# Reading an Interface: A Minibinder Against a DUF4279 Domain

The target is a DUF4279 domain-containing protein from Microscilla, and the binder is an 83-residue minibinder. The chemical problem is a mixed surface. One target strand, E126 to A133, alternates acidic residues (E126, D128, D130) with greasy ones (I127, V129, I131), and its backbone is open to pairing. Beside it lie a loop from D105 to L112 and a helix that shows L117 and I120 among the asparagines N114, N118 and N121. A binder must satisfy charge, grease and backbone together.

Everything below, structures and outcomes alike, is computed rather than measured, and any of it may be mistaken.

Target sequence: MSNNIRLELTIFGDAFDLNELTSLITIKPTKTYLKGEVVKGYNKTIKRKEMSWSYSIPPLDTLYFEEYANKLLDKFESKAASLKGFLLKNNLKMKLFVVLEISGDQTPALYLNNRFLNFINDLEGEIDVDIYAI

Starting binder sequence: DEEEALLRLLRRIRRFLEYGFRVRIIIRVFEVDDELILSVTVEAAGRTYDVVVGADDATVEPGLDDITDDEFEELRRRYRRRR

Structure prediction before any mutation:
């Protein structure tokens, strides 16, 4: 089975300095978008309405979401105060994207431990989960 | 009660997935009186379901028993699952 769990932290808004954010938290993004950047893979031109800074957890050999969440927290939790200040200064938001691909008769489980929930609460973030049966 | 509402929601999620629908869940976290509270919004096939739960109830297996097979077939005719 290829990956059936994906977790990405995305910081987004109208305008901010990507290098300033990266230097502030000392975490290199896995993906960035600029406002007005063309979205690939469409027949018509679709442009990004906001800029973003994203970090995707590399694929893990596990079926447990909590292990992905703990990996994210190991990188970002100690940076939360600095990150909160940056979000407020630049009028930005944070969102966590979760993708769950469910195969056959497997039952999905999305365990959100208090460590993870406190982190989301501290940064006033949202969790956006997309679930597909395969 | 709150636990029963969550179980009904999880049952709905399972049925949507069994019928091939994509399910989107949006979770917001609030702190009220030192307790973490979750606002959970589930979207599937043009329908929206909302529930508010305490953090300790955040993980339950999906299940559906309040939407009939006829209702799901009507939704399937209107909404094809995207790949």
């Amino acid at each position: 089975m290829s990956n059936n769990i994906r977790l990405e932290l995305t910081i987004f808004g109208d305008a901010f300095d990507l290098n300033e954010l990266t230097s502030l938290i000392t975490i290199k993004p896995t993906k960035t978008y600029l406002k007005g950047e063309v979205v690939k893979g469409y027949n018509k031109t679709i442009k990004r309405k906001e800029m973003s800074w994203s970090y995707s957890i590399p694929p893990l050999d596990t079926l447990y979401f909590e292990e992905y969440a703990n990996k994210l927290l190991d990188k970002f939790e100690s940076k939360a105060a600095s990150l909160k200040g940056f979000l407020l200064k630049n009028n930005l938001k944070m969102k966590l994207f979760v993708v769950l691909e469910i195969s056959g008769d497997q039952t999905p489980a999305l365990y959100l431990n208090n460590r993870f929930l406190n982190f989301i609460n501290d940064l006033e973030g949202e969790i956006d989960v997309d679930i597909y049966a395969i | 009660d709150e636990e029963e509402a969550l179980l009904r929601l999880l049952r709905r999620i399972r049925r949507f997935l069994e019928y091939g629908f994509r399910v989107r869940i949006i979770i917001r976290v609030f702190e009220v009186d030192d307790e973490l509270i979750l606002s959970v919004t589930v979207e599937a096939a043009g329908r929206t379901y909302d529930v508010v739960v305490g953090a300790d109830d955040a993980t339950v297996e999906p299940g559906l028993d309040d939407i009939t097979d006829d209702e799901f077939e009507e939704l399937r005719r209107r909404y094809r699952r995207r790949r």

In the starting design, binder strand 1 pairs with the target strand through the backbones of V23, I25 and I27. Helix 1 rests L17 on target I131, while strand 2 sets L36 and L38 against the target helix. This design is the first running best.

## 1. R22P + I25N

Two neighboring binder positions change. R22, in the loop before strand 1, packs against target Y132. I25, in strand 1, pairs with the backbone of V129 and packs on V129 and I131.

The variant ranks far lower, and the running best stays. The model finds no reliable placement for it, so no new contacts can be read. A likely factor is polar asparagine replacing a greasy side chain between V129 and I131, though R22P may contribute.

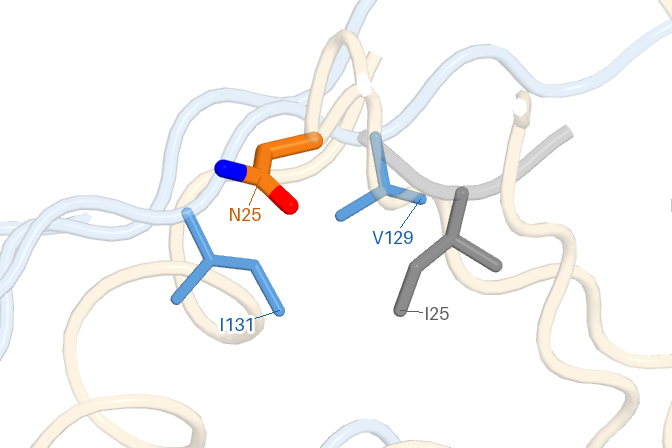
Close-up of I25N laid onto the earlier design's pose, with the old side chain in gray, the new one in orange, and target residues V129 and I131 in blue. The close-ups each come from a single predicted structure, whose polar contacts are dashed; the description keeps to bonds found in a majority of the models.

## 2. I26E + E31K

Both substitutions fall in binder strand 1. I26 lies at the fringe of target E126 and I127, and E31 just reaches N121.

This pair is predicted to be severely damaging, so the running best is unchanged. Again the model offers no dependable pose. Glutamate at 26 brings a negative charge near acidic E126, and repulsion may be part of the trouble.

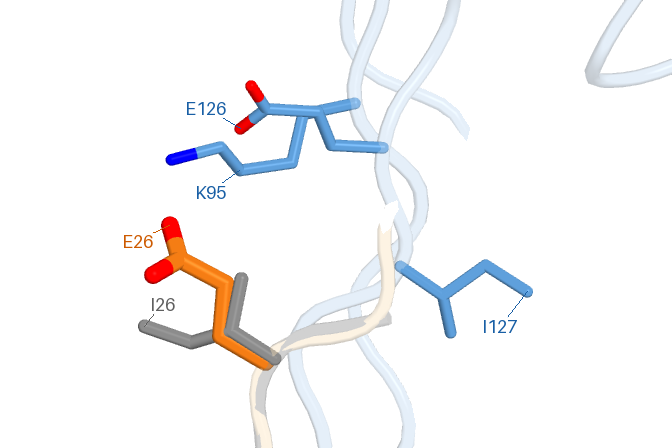
Close-up of I26E, with target residues K95, E126 and I127.

## 3. I26Q + T59Y

Position 26 now receives a neutral polar residue. With it, T59, a loop residue that packs on target Y111, becomes tyrosine.

Computed binding goes down, plainly rather than drastically, and the variant is set aside. Q26 does form an H-bond to E126, but Y59 holds no lasting contact with the target. Elsewhere, R24 trades its salt bridge with D128 for one with D130, I27 stops packing on I127, and L17 gains P108. The new H-bond probably does not repay the lost packing.

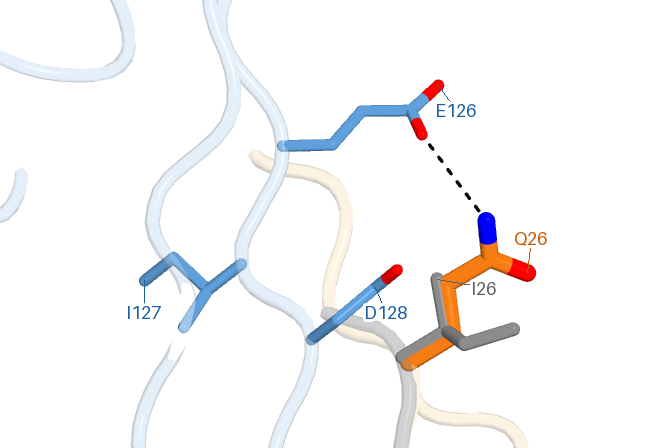
Close-up of I26Q, with target residues E126, I127 and D128.

## 4. R24L + L36M

R24, in binder strand 1, forms a salt bridge with target D128, although K95, also positive, is close by. L36, in strand 2, packs on L117, N118 and N121 of the target helix.

The variant is expected to be a much weaker binder, and the running best holds. No trustworthy pose emerges. Leucine at 24 cannot pair with the charge of D128, which may explain part of the drop; the share due to L36M is unknown.

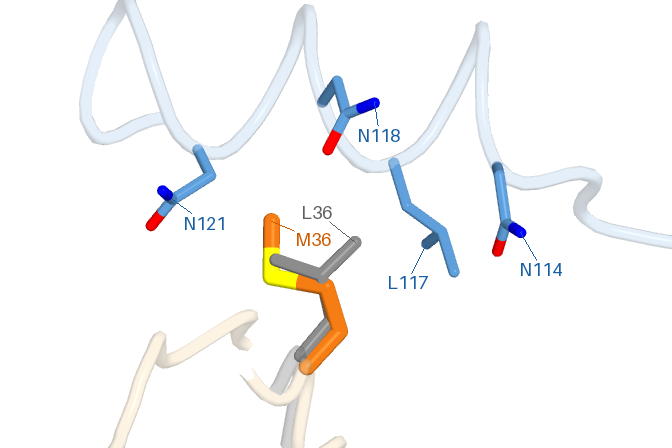
Close-up of L36M, with target residues N114, L117, N118 and N121.

## 5. R22F + T59V

R22 returns, this time as an aromatic residue, still facing target Y132. T59, packed on Y111, becomes valine.

This one ranks lower by a clear margin and is not carried forward. F22 still packs on Y132, whereas V59 has no steady partner on the target. One possible cost is the loss of arginine's positive charge beside a strand rich in acidic residues, but the two substitutions cannot be separated.

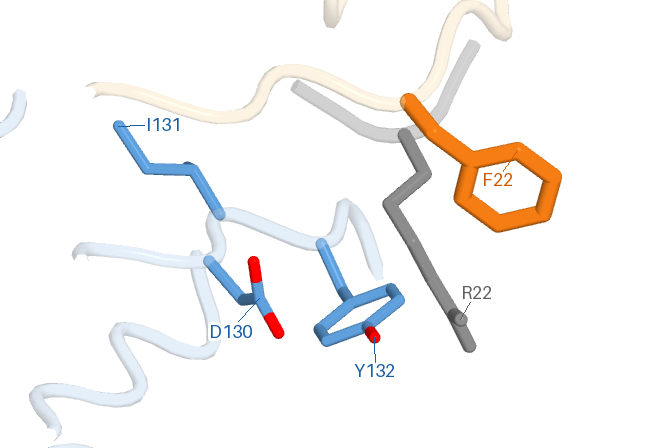
Close-up of R22F, with target residues D130, I131 and Y132.

## 6. I27F + A58S

I27 sits in binder strand 1, where its backbone pairs with that of target I127 and its side chain packs on the same residue. A58, in a loop, grazes L112.

The pair is predicted to be strongly damaging, and the running best remains in place. The pose is too uncertain to interpret. Phenylalanine is bulkier than isoleucine and may not fit against the target strand, though A58S could also matter.

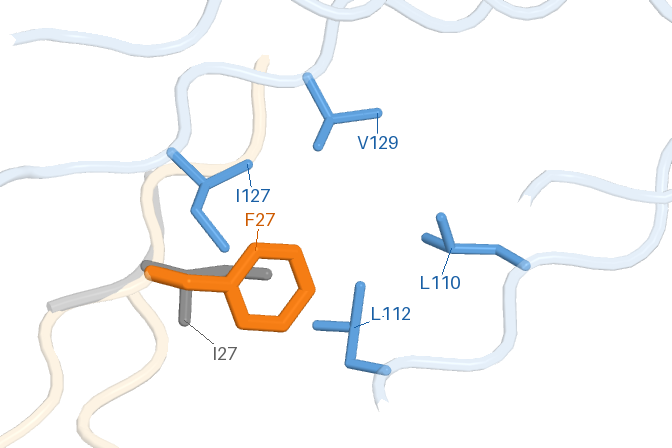
Close-up of I27F, with target residues L110, L112, I127 and V129.

## 7. I25L

A single substitution revisits position 25 in strand 1, exchanging one greasy residue for another of equal size but different shape. I25 pairs with the backbone of target V129 and packs on V129 and I131.

Computed binding goes up, and this variant becomes the running best. L25 keeps all of those contacts. What changes is the overall pose: binder L6 now packs on L112, and L10 on P108 and L110. This added greasy contact from helix 1 is a plausible source of the gain.

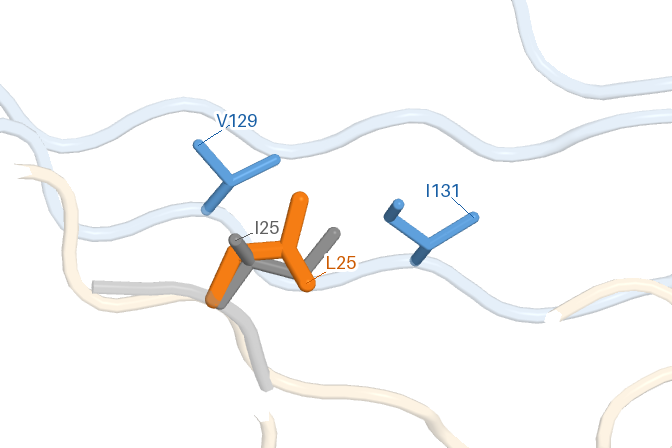
Close-up of I25L, with target residues V129 and I131.

## 8. R11I + L17A

Both positions lie in helix 1 of the new running best. R11 packs on target T107, and L17 packs on P108, I131 and Y132.

The result is expected to be a far weaker binder, so it is dropped. I11 makes no stable contact, and A17 keeps only Y132. L10 also leaves P108 and R22 leaves Y132, while R14 gains an H-bond to T107. Alanine is probably too small to fill leucine's place, although R11I clouds the reading.

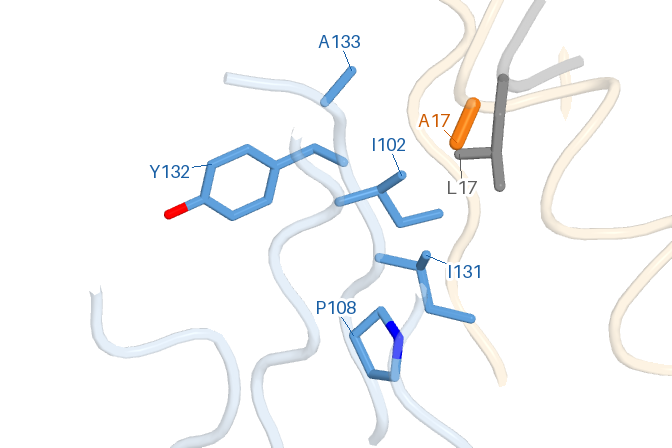
Close-up of L17A, with target residues I102, P108, I131, Y132 and A133.

## 9. L17M

Here position 17 changes alone, to a longer and more flexible greasy side chain. The leucine packs on target P108, I131 and Y132.

Methionine ranks lower, and L17 stays in the running best. M17 still packs on P108 and I131, and it exchanges Y132 for I102 and A133. Its contacts look no poorer than leucine's, so they do not explain the loss.

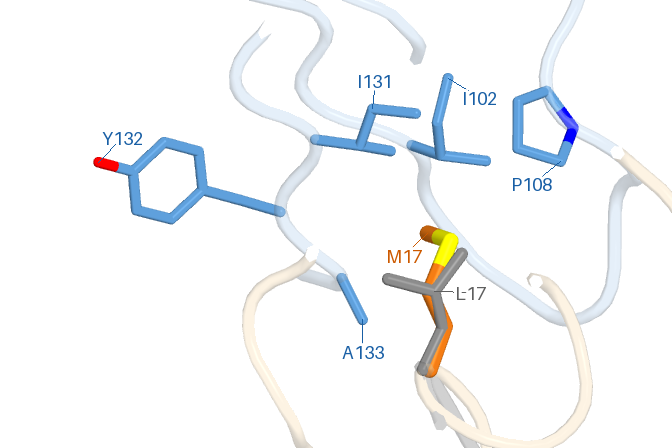
Close-up of L17M, with target residues I102, P108, I131, Y132 and A133.

## 10. L36R

In the running best, L36 in strand 2 packs only on L117 of the target helix. The substitution puts a long, charged side chain there.

It is predicted to be tolerated: the ranking hardly moves, and the variant is not adopted. R36 still packs on L117 and adds H-bonds to N114 and N118. Arginine's polar end suits these asparagines, which may offset the loss of a purely greasy side chain.

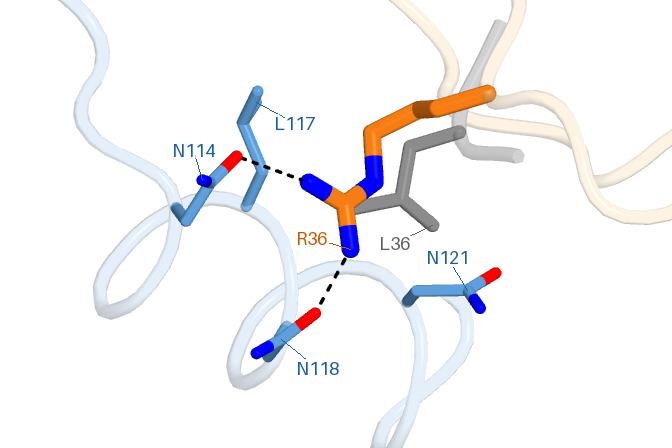
Close-up of L36R, with target residues N114, L117, N118 and N121.

## 11. L7Y + V23H

L7, in helix 1, only skims target L110 and Y111. V23, in strand 1, meets the target through its backbone, which pairs with I131.

Computed binding goes down sharply, and the running best is kept. Yet H23 retains the backbone pairing, Y7 packs on T107 and A109, and R22 gains contact with D130. Nothing in these contacts accounts for so large a fall, and the pair leaves open which substitution is responsible.

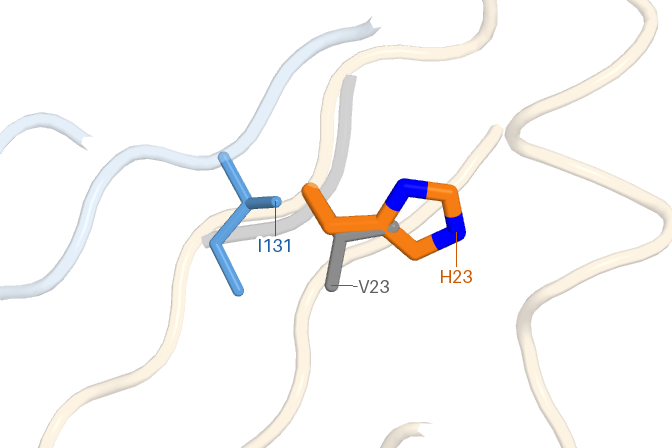
Close-up of V23H, with target residue I131.

## 12. L17F

Position 17 in helix 1 is tested alone once more, now with an aromatic ring. As before, the leucine packs on target P108, I131 and Y132.

Phenylalanine is expected to make a weaker binder, and L17 remains. F17 keeps P108 and I131, gains I102 and gives up Y132. That is a near-even trade, so the contacts alone leave the drop unexplained.

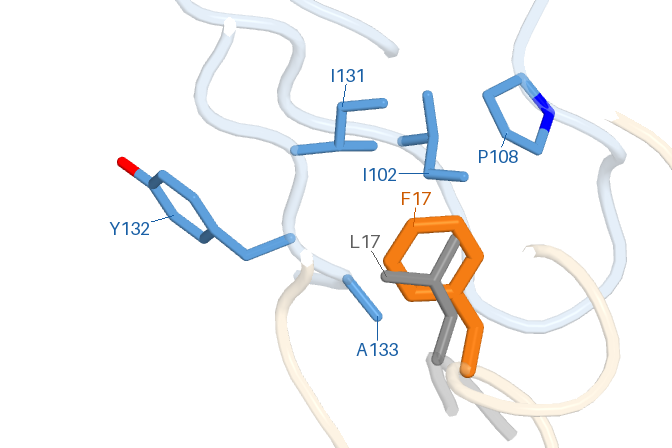
Close-up of L17F, with target residues I102, P108, I131, Y132 and A133.

## 13. E3Q + L36F

E3, near the start of helix 1, forms H-bonds to target Y111 and to the backbone of N113, and packs on Y111, L112 and N113. L36, in strand 2, packs on L117.

The pair is predicted to be advantageous and becomes the running best. Q3 packs on Y111 and forms an H-bond to the backbone of L112. F36 packs on L117, N118 and N121, while R11 loses T107 and L38 loses L117. The larger aromatic side chain's wider contact with the helix may help, but the gain cannot be divided between the two substitutions.

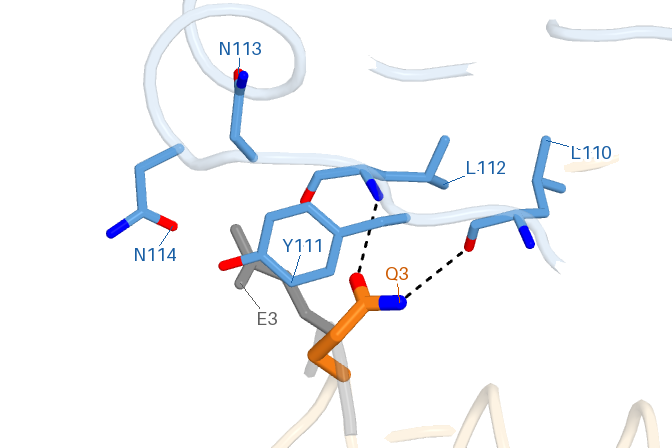
Close-up of E3Q, with target residues L110, Y111, L112, N113 and N114.

## 14. R14Q + T68S

R14, in helix 1, packs on target D105 and T107. T68, in a loop, has no steady contact with the target.

The ranking stays level, and the running best is retained. Q14 keeps T107 and forms an H-bond to the backbone of G104, but no longer packs on D105. R11 regains T107, while L10 loses A109. The new H-bond may compensate for the lost positive charge near D105.

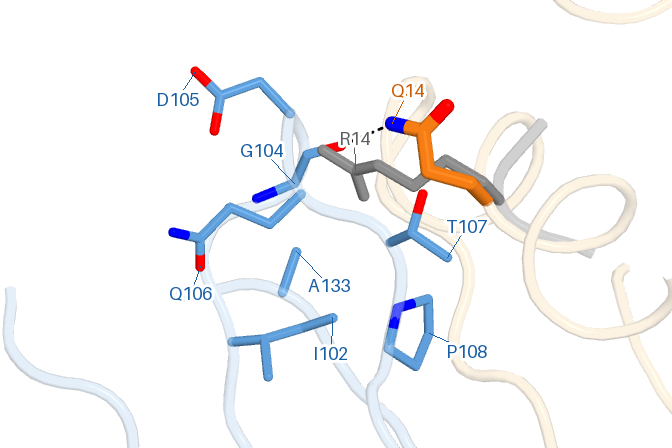
Close-up of R14Q, with target residues I102, G104, D105, Q106, T107, P108 and A133.

## 15. I37V

I37 lies in strand 2 and has no steady contact with the target. The substitution trims it to a slightly smaller greasy residue.

It is predicted to be tolerated, with no real change in rank, and is not adopted. V37 does not touch the target either. A small change between similar side chains away from the interface would be expected to matter little.

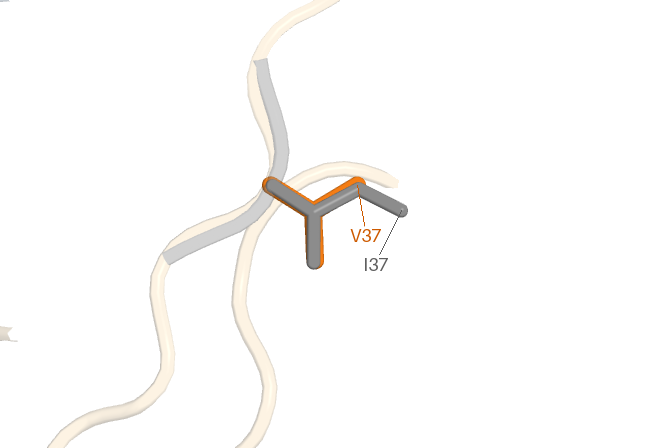
Close-up of I37V, where no target residue is close enough to be drawn.

## 16. R14Q + P62S

R14Q appears again, now with a different partner. R14 packs on target D105 and T107; P62, in a loop, has no steady contact.

Once more computed binding is essentially unchanged, and the running best stands. Q14 forms its H-bond to the backbone of G104 and packs on Q106, T107 and P108. R11 picks up T107 and L10 gives up A109. As before, polar contact may stand in for arginine's charge.

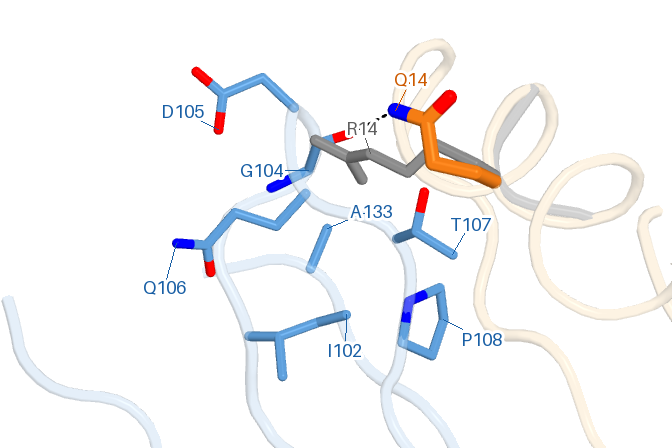
Close-up of R14Q, with target residues I102, G104, D105, Q106, T107, P108 and A133.

## The overall best

The overall best is the variant from section 13, which carries E3Q, I25L and L36F. It ranks far higher than the starting design, and its predicted interface is confident.

Final binder sequence: DEQEALLRLLRRIRRFLEYGFRVRLIIRVFEVDDEFILSVTVEAAGRTYDVVVGADDATVEPGLDDITDDEFEELRRRYRRRR

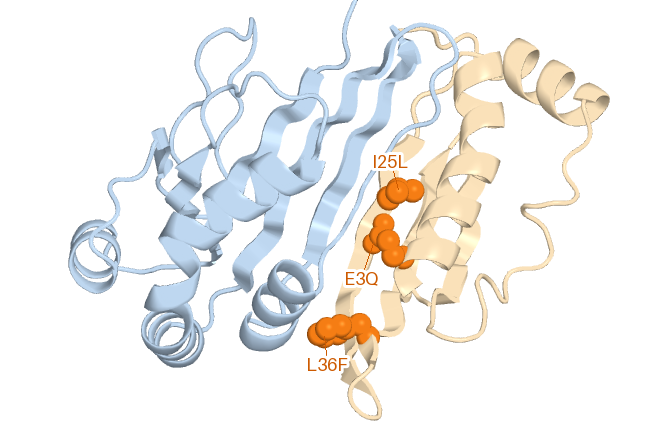
The whole final complex, with the target in pale blue, the binder in pale orange, and the side chains that differ from the start as orange spheres.

## What this target wants from a binder

The predictions favor a binder strand that pairs with the target strand through the backbones of positions 23, 25 and 27. Position 25 wants a greasy side chain, with leucine ahead of isoleucine. Isoleucine serves well at 27; phenylalanine there fell in a losing pair.

Around that core, charge should complement the target's acidic residues. Arginine at 24 pairs with D128 despite nearby K95, and in the final design arginine at 22 pairs with D130. Replacements at both positions lost, though always alongside another change. Glutamate and glutamine at 26 also appeared only in losing pairs, so polar residues there are a risk rather than a proven fault.

On helix 1, position 17 wants leucine: methionine and phenylalanine each lost on their own, and alanine lost in a pair. L6 and L10 supply grease for the loop from P108 to L112. Position 14 accepts arginine or glutamine. Glutamine at 3 belongs to the best design, but its own effect is untested.

Against the target helix, position 36 should reach L117 and the asparagines around it. Phenylalanine does so in the best design, arginine is tolerated, and methionine's own effect is unclear. Above all, the predictions advise against putting polar side chains into greasy contacts, giving up the positive charges that face the acidic strand, or judging a substitution by its contacts alone.